Designing a minibinder against endoribonuclease YbeY

This site on endoribonuclease YbeY, from a Candidatus Uhrbacteria bacterium, mixes two kinds of chemistry. A helix and the neighboring strands present aliphatic and aromatic side chains close to arginines and a glutamate. A binder has to cover nonpolar surface while leaving the charged groups with either water or a suitable partner.

The target sequence is: MIRPQINQALVPAPSRIALPWLKRLLRAIEKRLRLRGIWTLSIAFVDHRTMRRLNLTYRDRGRVTDILSFAGVGDGQSLGELVLAWPYVRDEAKRNKKSLKEELALLLIHGVLHLVGYDHETARDASKMLPLQEKILQDFLKR

The starting minibinder, 70 residues long, is: MKEKILKVLERIMKKLKKKGGKKIKKLQQYAPRIFIAIEQGNPALEKVEVSDSDSDEEVLEKLLKAWRKQ

A model of the two together, with the target as the first chain:
Amino acid sequence: MIRPQINQALVPAPSRIALPWLKRLLRAIEKRLRLRGIWTLSIAFVDHRTMRRLNLTYRDRGRVTDILSFAGVGDGQSLGELVLAWPYVRDEAKRNKKSLKEELALLLIHGVLHLVGYDHETARDASKMLPLQEKILQDFLKR
Amino acid sequence: MKEKILKVLERIMKKLKKKGGKKIKKLQQYAPRIFIAIEQGNPALEKVEVSDSDSDEEVLEKLLKAWRKQ
């Protein structure tokens, strides 16, 4: 079971994630992964400035990303932290003609899969992660 | 003081990325969360005072203590 903590203070109130929605998404992820035990997950929304500083410090690839993941240290308690750029999420939902919640669900599924050890940097890794990501998303959206 | 503390957290986050993780101290995993909280004006963290003699680890411990009390 993943127990979320979320910092969404900079997100406008009408756009904030409802906790029941987030828990339902996490249950869909847990079910598909058959995740055992109790894990904490930290989720934070930041602006572009903060994301840029984190990208320059944490990643050396020069890609601008909409989500960063910081893995837990293998202590059996923390899954890690997901950091999302709120302006990017908002703008991508509009560009793709998707609801904000649909865009968030995709990003959060993607981030959690990274935290549990999936990767998509090679074609072989992507052939495992991306279908699973899509399947979880479809399971979640049916409800 | 804010930027001095942020620079400490940046150094810790760089260690997390480059070292893999087997020897990462348990407390260092919280550096990104604390960084974000400071950037967003967390009142408990803004009151933390650090000495020029504090190591990066000592600064992190002071920040974690203040963060957990809220």

Two binder helices meet the target. The first lies along the target helix that carries Arg53 and Thr57, while the second touches that helix and reaches across to the strands. Every structure and binding outcome here is computed, and none comes from a measurement. Each mutant is made from the best design so far, called the incumbent, and compared with it.

1. Ile36 to Tyr, in the binder's second helix, gives a mutant whose affinity in silico falls far below the incumbent's. The isoleucine rests against the target's Val46, Leu54 and Val83, whereas with tyrosine the binder cannot be placed reliably. This nonpolar patch probably has trouble accommodating a large ring tipped with a hydroxyl.

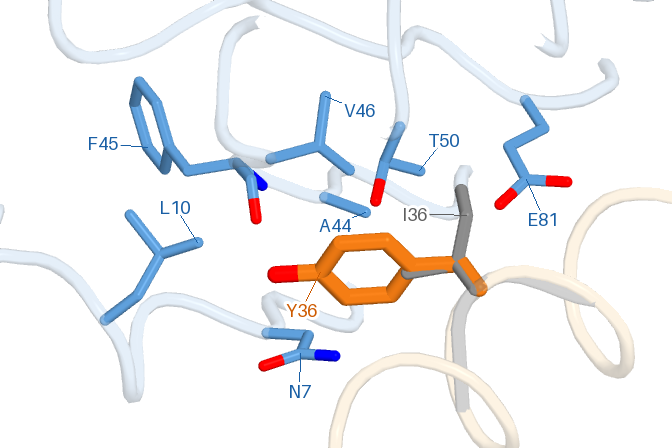
Ile36 to Tyr, overlaid on the earlier pose, with the old side chain gray, the new one orange, and target residues including Ala44, Val46 and Thr50 blue. Dashes in these pictures mark polar contacts in a single prediction; the text goes by what most predictions agree on, which may be fewer bonds.

2. With Ile24 to Ala, also in the second helix, predicted affinity holds. Alanine gives up the contact with target Val73, but binder Lys25 takes it over, while binder Lys26 leaves target Asp75. The isoleucine appears dispensable, though with nothing gained the incumbent stays.

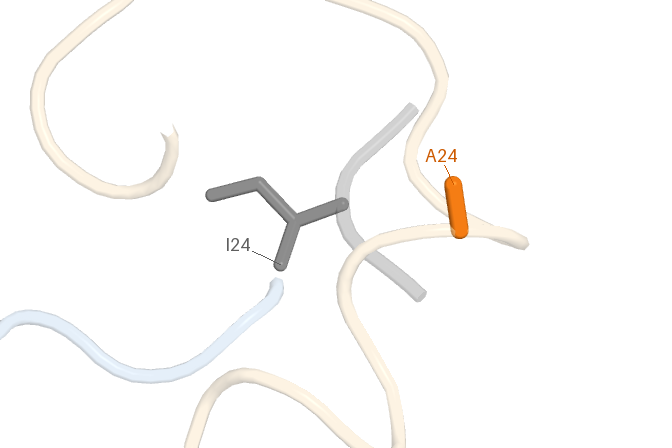
Ile24 to Ala, with the old binder overlaid on the new pose and no target residue near enough to draw.

3. Ile36 to Glu greatly weakens the modelled association relative to the incumbent. As with tyrosine, no trustworthy binding arrangement emerges. Burying a carboxylate among valines and leucine is costly, and together the two mutants suggest that this patch prefers a moderately sized, wholly nonpolar side chain.

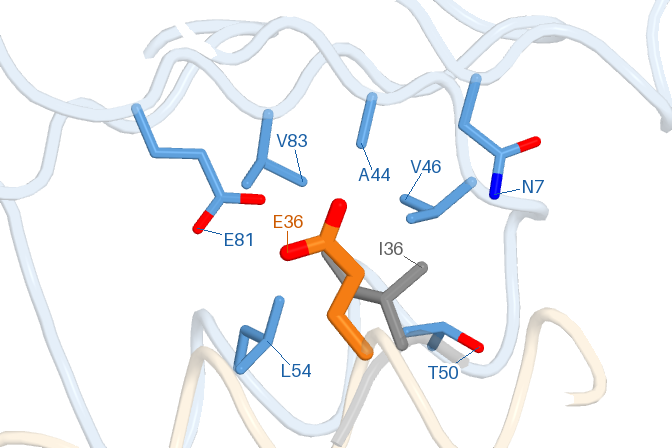
Ile36 to Glu, with target residues including Val46, Leu54, Glu81 and Val83.

4. Glu39 to Met, in the second helix, improves on the incumbent's computed affinity. Glutamate forms salt bridges with target Arg49 and Arg53 and touches Thr50. Methionine lies against Arg49 and Thr50, with a backbone hydrogen bond to Arg49. Among other shifts, binder Leu16 meets target Phe70 and binder Ile36 leaves target Leu54. Covering the arginine's hydrocarbon stem may be worth more here than pairing with its charge. Met39 is carried forward.

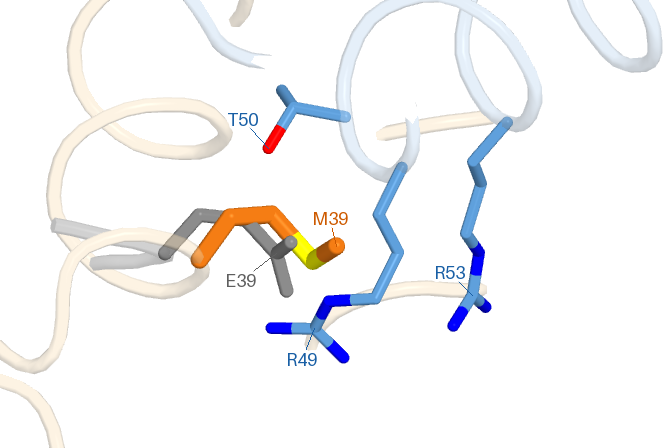
Glu39 to Met, with target Arg49, Thr50 and Arg53.

5. As a result of Glu3 to Trp, near the start of the first helix, expected affinity decreases. A salt bridge to target Arg53 gives way to a glancing contact, and binder Gln40 loses its hydrogen bond to the backbone of target Phe45. A new backbone hydrogen bond between binder Leu16 and target Ala71 apparently cannot compensate.

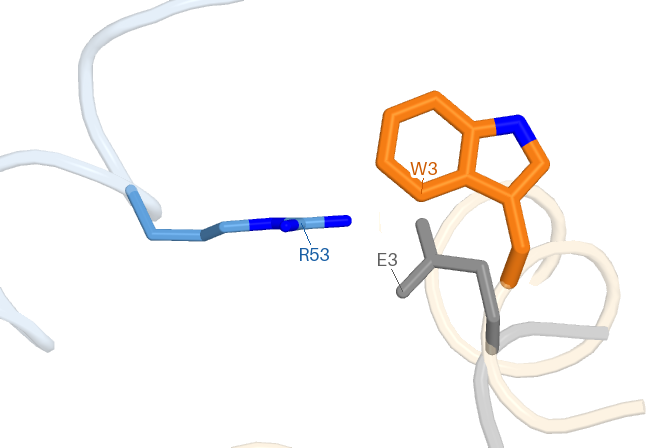
Glu3 to Trp, with target Arg53.

6. Relative to the incumbent, Glu10 to Lys in the first helix weakens the predicted association. Glutamate touches target Thr57 and forms a salt bridge with Arg53, whereas lysine only hydrogen-bonds to that arginine's backbone. Binder Leu6 also comes away from Arg53. Replacing a complementary charge with a like one is the probable cost.

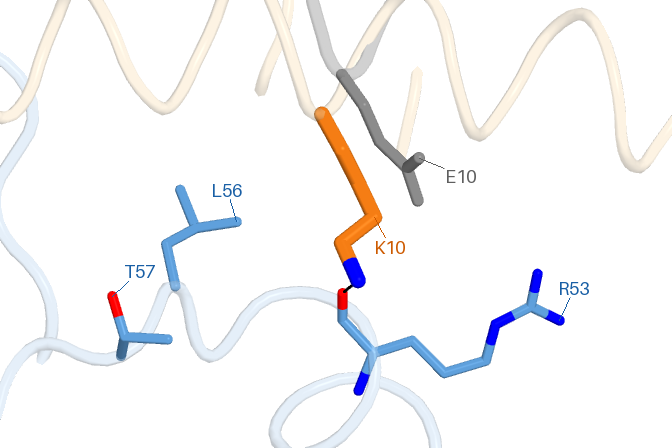
Glu10 to Lys, with target Arg53, Leu56 and Thr57.

7. In silico, the affinity of the Met39 to Ile mutant declines relative to the incumbent. Methionine covers target Arg49 and Thr50, but isoleucine merely grazes Thr50, and the binder's contacts from Leu16 to target Phe70 and from Gln29 to target Ser78 disappear. Being nonpolar seems insufficient here without methionine's reach and flexibility.

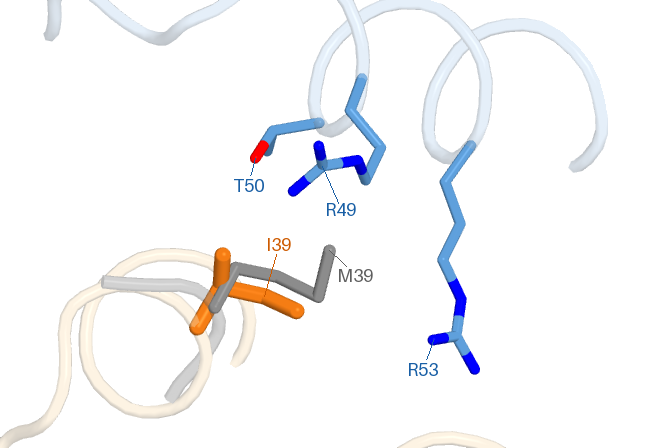
Met39 to Ile, with target Arg49, Thr50 and Arg53.

8. As a result of Pro32 to Val, in the second helix, predicted affinity increases. Proline touches target Phe70, while valine reaches both Phe70 and Tyr58. Binder Met13 also meets Tyr58, and binder Lys17 gains a salt bridge to target Asp60 and a hydrogen bond to the backbone of Thr57, although the first helix gives up packing against Phe70 and Thr57. Valine may fit the two rings better, and it restores a backbone NH that could steady the helix. Val32 is carried forward.

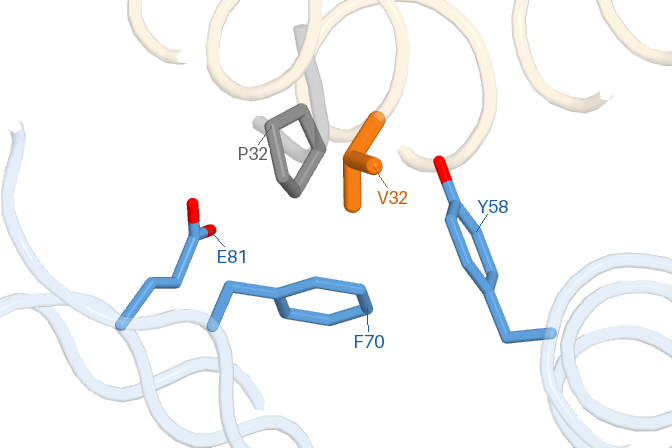
Pro32 to Val, with target Tyr58, Phe70 and Glu81.

9. Arg33 to Gln, at the next binder position, weakens the computed association. Arginine forms a salt bridge with Glu81 on a target strand, while glutamine offers it a neutral hydrogen bond and also touches Ser42. The lost charge pairing may matter, but so may contacts lost elsewhere, including binder Gln28 with target Tyr58 and binder Phe35 with target Thr50.

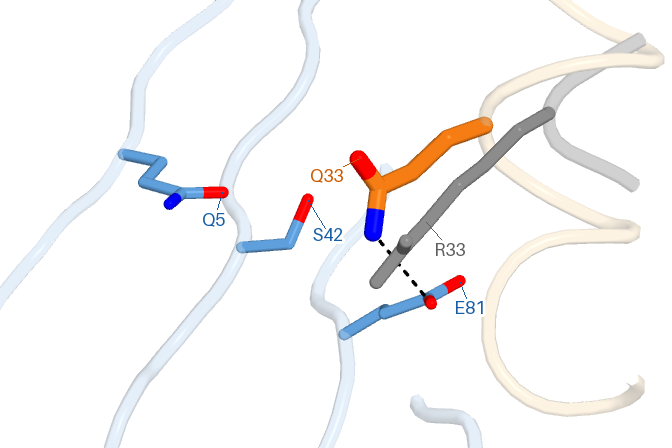
Arg33 to Gln, with target Gln5, Ser42 and Glu81.

10. Gln40 to Asp, late in the second helix, leaves affinity in silico on par with the incumbent's. Glutamine hydrogen-bonds to target Asn7 and the backbone of Phe45, whereas the shorter aspartate only brushes Asn7 and Leu10. Those bonds may add little, perhaps because water can substitute for them. The incumbent keeps Gln40.

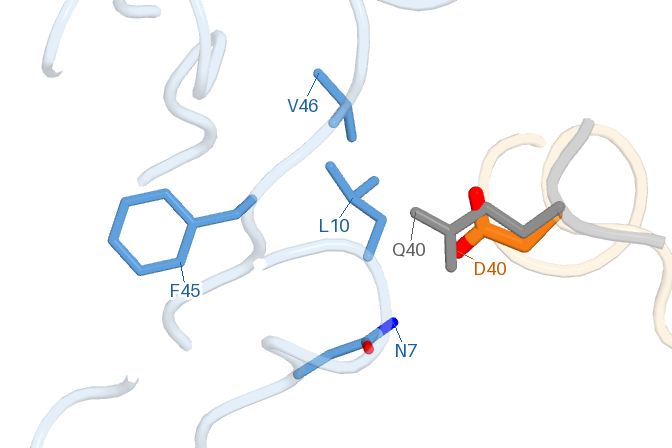
Gln40 to Asp, with target Asn7, Leu10, Phe45 and Val46.

11. With Glu10 to Asp, modelled affinity decreases sharply. Aspartate keeps the salt bridge to target Arg53 and adds a hydrogen bond to Thr57, while binder Met39 loses its contact with Arg53. The shorter acid might draw the arginine out of position, but the contacts do not account for so large a drop.

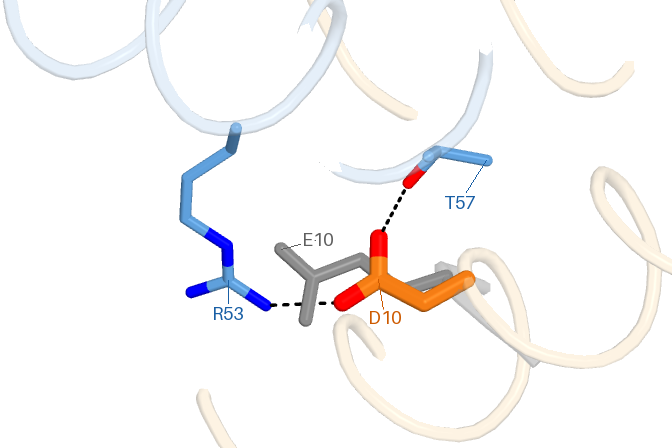
Glu10 to Asp, with target Arg53 and Thr57.

12. Met39 to Glu, a return to the starting residue, greatly weakens the predicted association. In the incumbent, methionine lies against target Arg49, Thr50 and Arg53. Glutamate still touches Thr50 and restores the salt bridges to both arginines, yet fares much worse. This supports the idea that extended nonpolar contact counts for more than charge at this position.

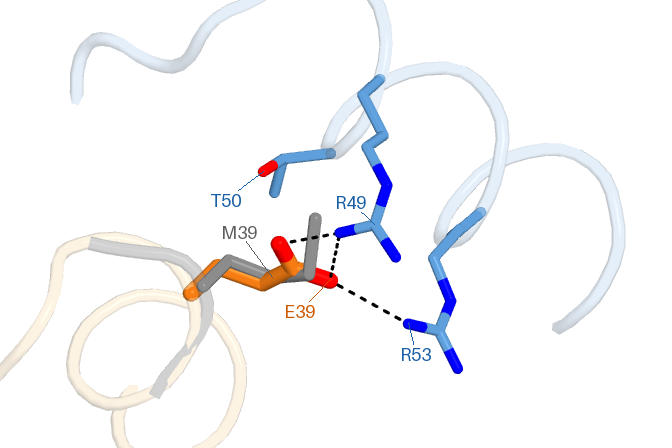
Met39 to Glu, with target Arg49, Thr50 and Arg53.

13. The Glu10 to Tyr mutant has a computed affinity far below the incumbent's. The salt bridge to target Arg53 is gone, and the ring only skims Arg53 and Thr57. Tyrosine seems to find no packing that could repay the lost charge pair.

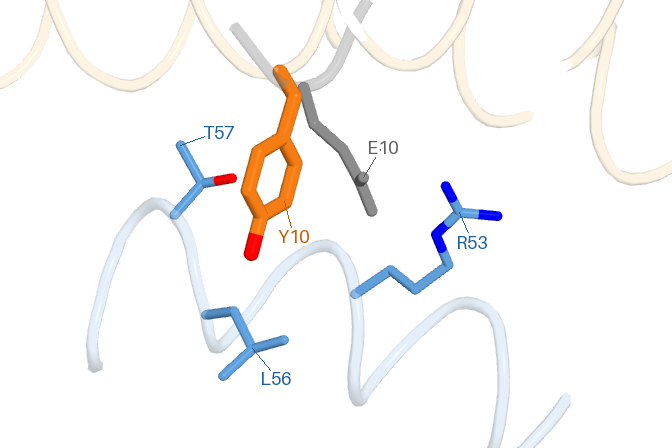
Glu10 to Tyr, with target Arg53, Leu56 and Thr57.

14. As a result of Ile24 to Asp, predicted affinity increases. In this incumbent the isoleucine has no persistent contact with the target, and neither does the aspartate, so contacts do not explain the gain. One possibility is that an acid suits this lysine-rich stretch of the binder in a way that the earlier alanine could not. Asp24 is carried forward.

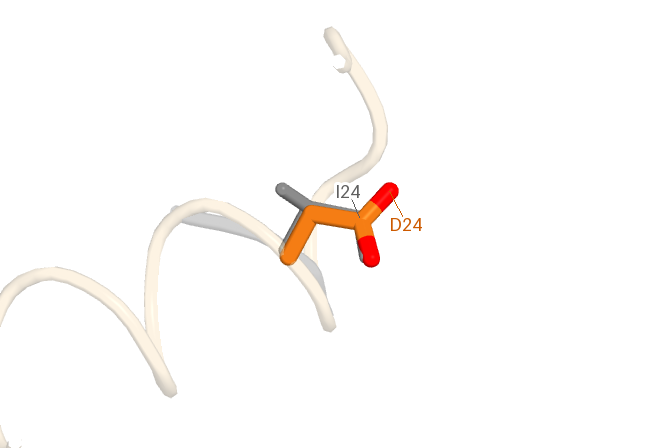
Ile24 to Asp, with no target residue near enough to draw.

15. Relative to the incumbent, Glu10 to Arg weakens the modelled association. The new side chain leans on target Leu56 instead of pairing with Arg53, and binder Lys14 leaves target Thr57. Gains elsewhere, including a salt bridge from binder Glu3 to target Arg49, apparently fall short. As with lysine, a positive charge seems poorly suited here.

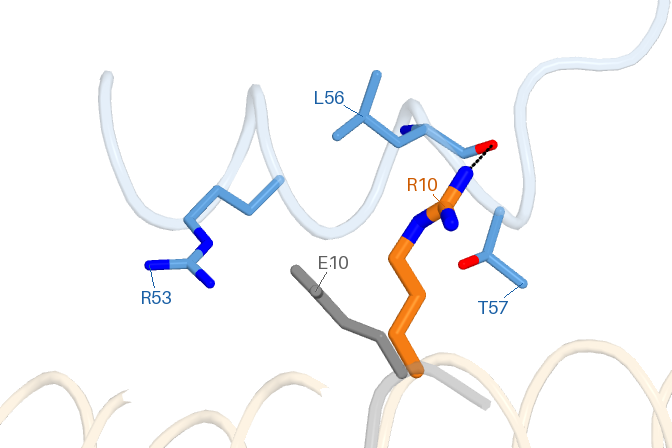
Glu10 to Arg, with target Arg53, Leu56 and Thr57.

16. Arg33 to Gln, now made alongside Asp24, gives an affinity in silico about level with the incumbent's. Glutamine loses the salt bridge to target Glu81 and makes only faint contact with it and Ser42, while binder Lys22 reaches target Val73. Since the same mutation scores worse in mutant 9, the bridge's value may be modest or depend on context. Arg33 stays.

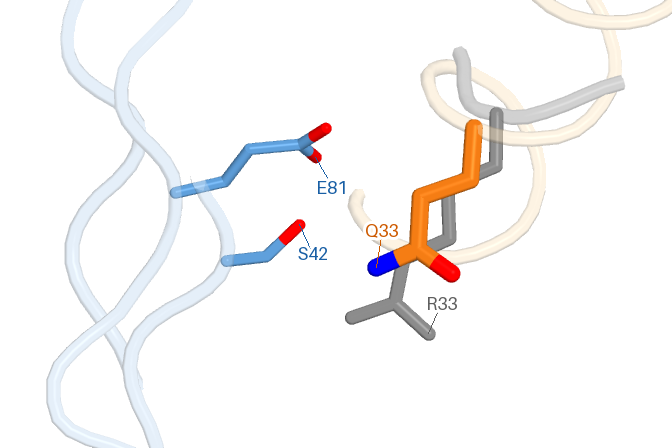
Arg33 to Gln, with target Ser42 and Glu81.

17. With Gln28 to Glu, in the second helix, expected affinity holds. Both side chains lie against target Tyr58 and hydrogen-bond to it, which suggests that their shared shape matters more than their charge. Binder Gln29 gains a hydrogen bond to the backbone of target Ala71 without evident benefit, and the incumbent is unchanged.

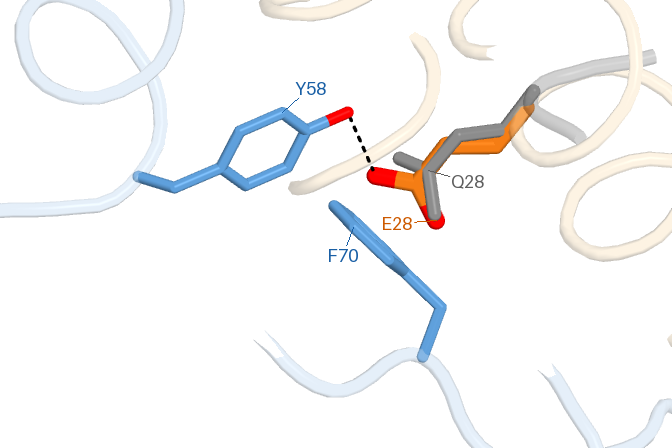
Gln28 to Glu, with target Tyr58 and Phe70.

The best design overall combines Glu39 to Met, Pro32 to Val and Ile24 to Asp. It is predicted to bind far better than the starting design, and its interface is modelled with confidence.

Its sequence is: MKEKILKVLERIMKKLKKKGGKKDKKLQQYAVRIFIAIMQGNPALEKVEVSDSDSDEEVLEKLLKAWRKQ

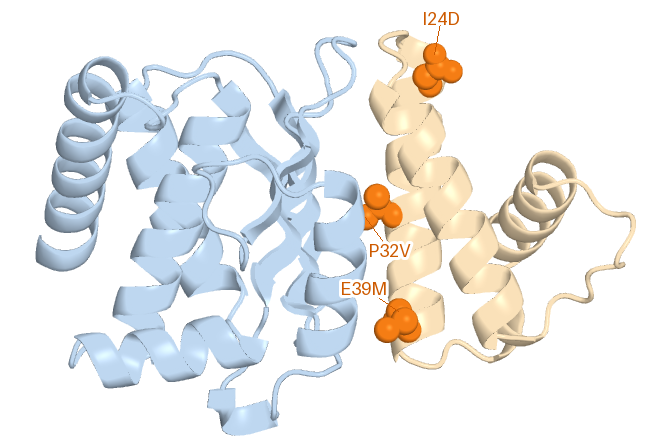
The final complex, with the target pale blue, the binder pale orange, and side chains that differ from the start as orange spheres.

The predictions favor a binder whose second helix supplies well-fitted nonpolar side chains. Ile36 covers the target's Val46, Leu54 and Val83, Val32 meets the rings of target Tyr58 and Phe70, and a long, flexible Met39 lies across target Arg49, Thr50 and Arg53. Binder Met13 and Phe35 add to this surface, though no mutant tests them.

On the first helix, the predictions favor glutamates at positions 3 and 10, both paired with target Arg53. Position 10 is especially demanding, since even aspartate is a poor substitute. The case for binder Arg33 opposite target Glu81 is mixed, positions 28 and 40 tolerate the acids tried, and aspartate is preferred at position 24 despite making no lasting contact.

The changes to avoid, by these predictions, are tyrosine or glutamate at binder position 36, tryptophan at 3, a shorter, positive or aromatic side chain at 10, and isoleucine or glutamate at 39. The same target arginine, Arg53, thus appears to want a charged partner from one binder helix and nonpolar cover from the other.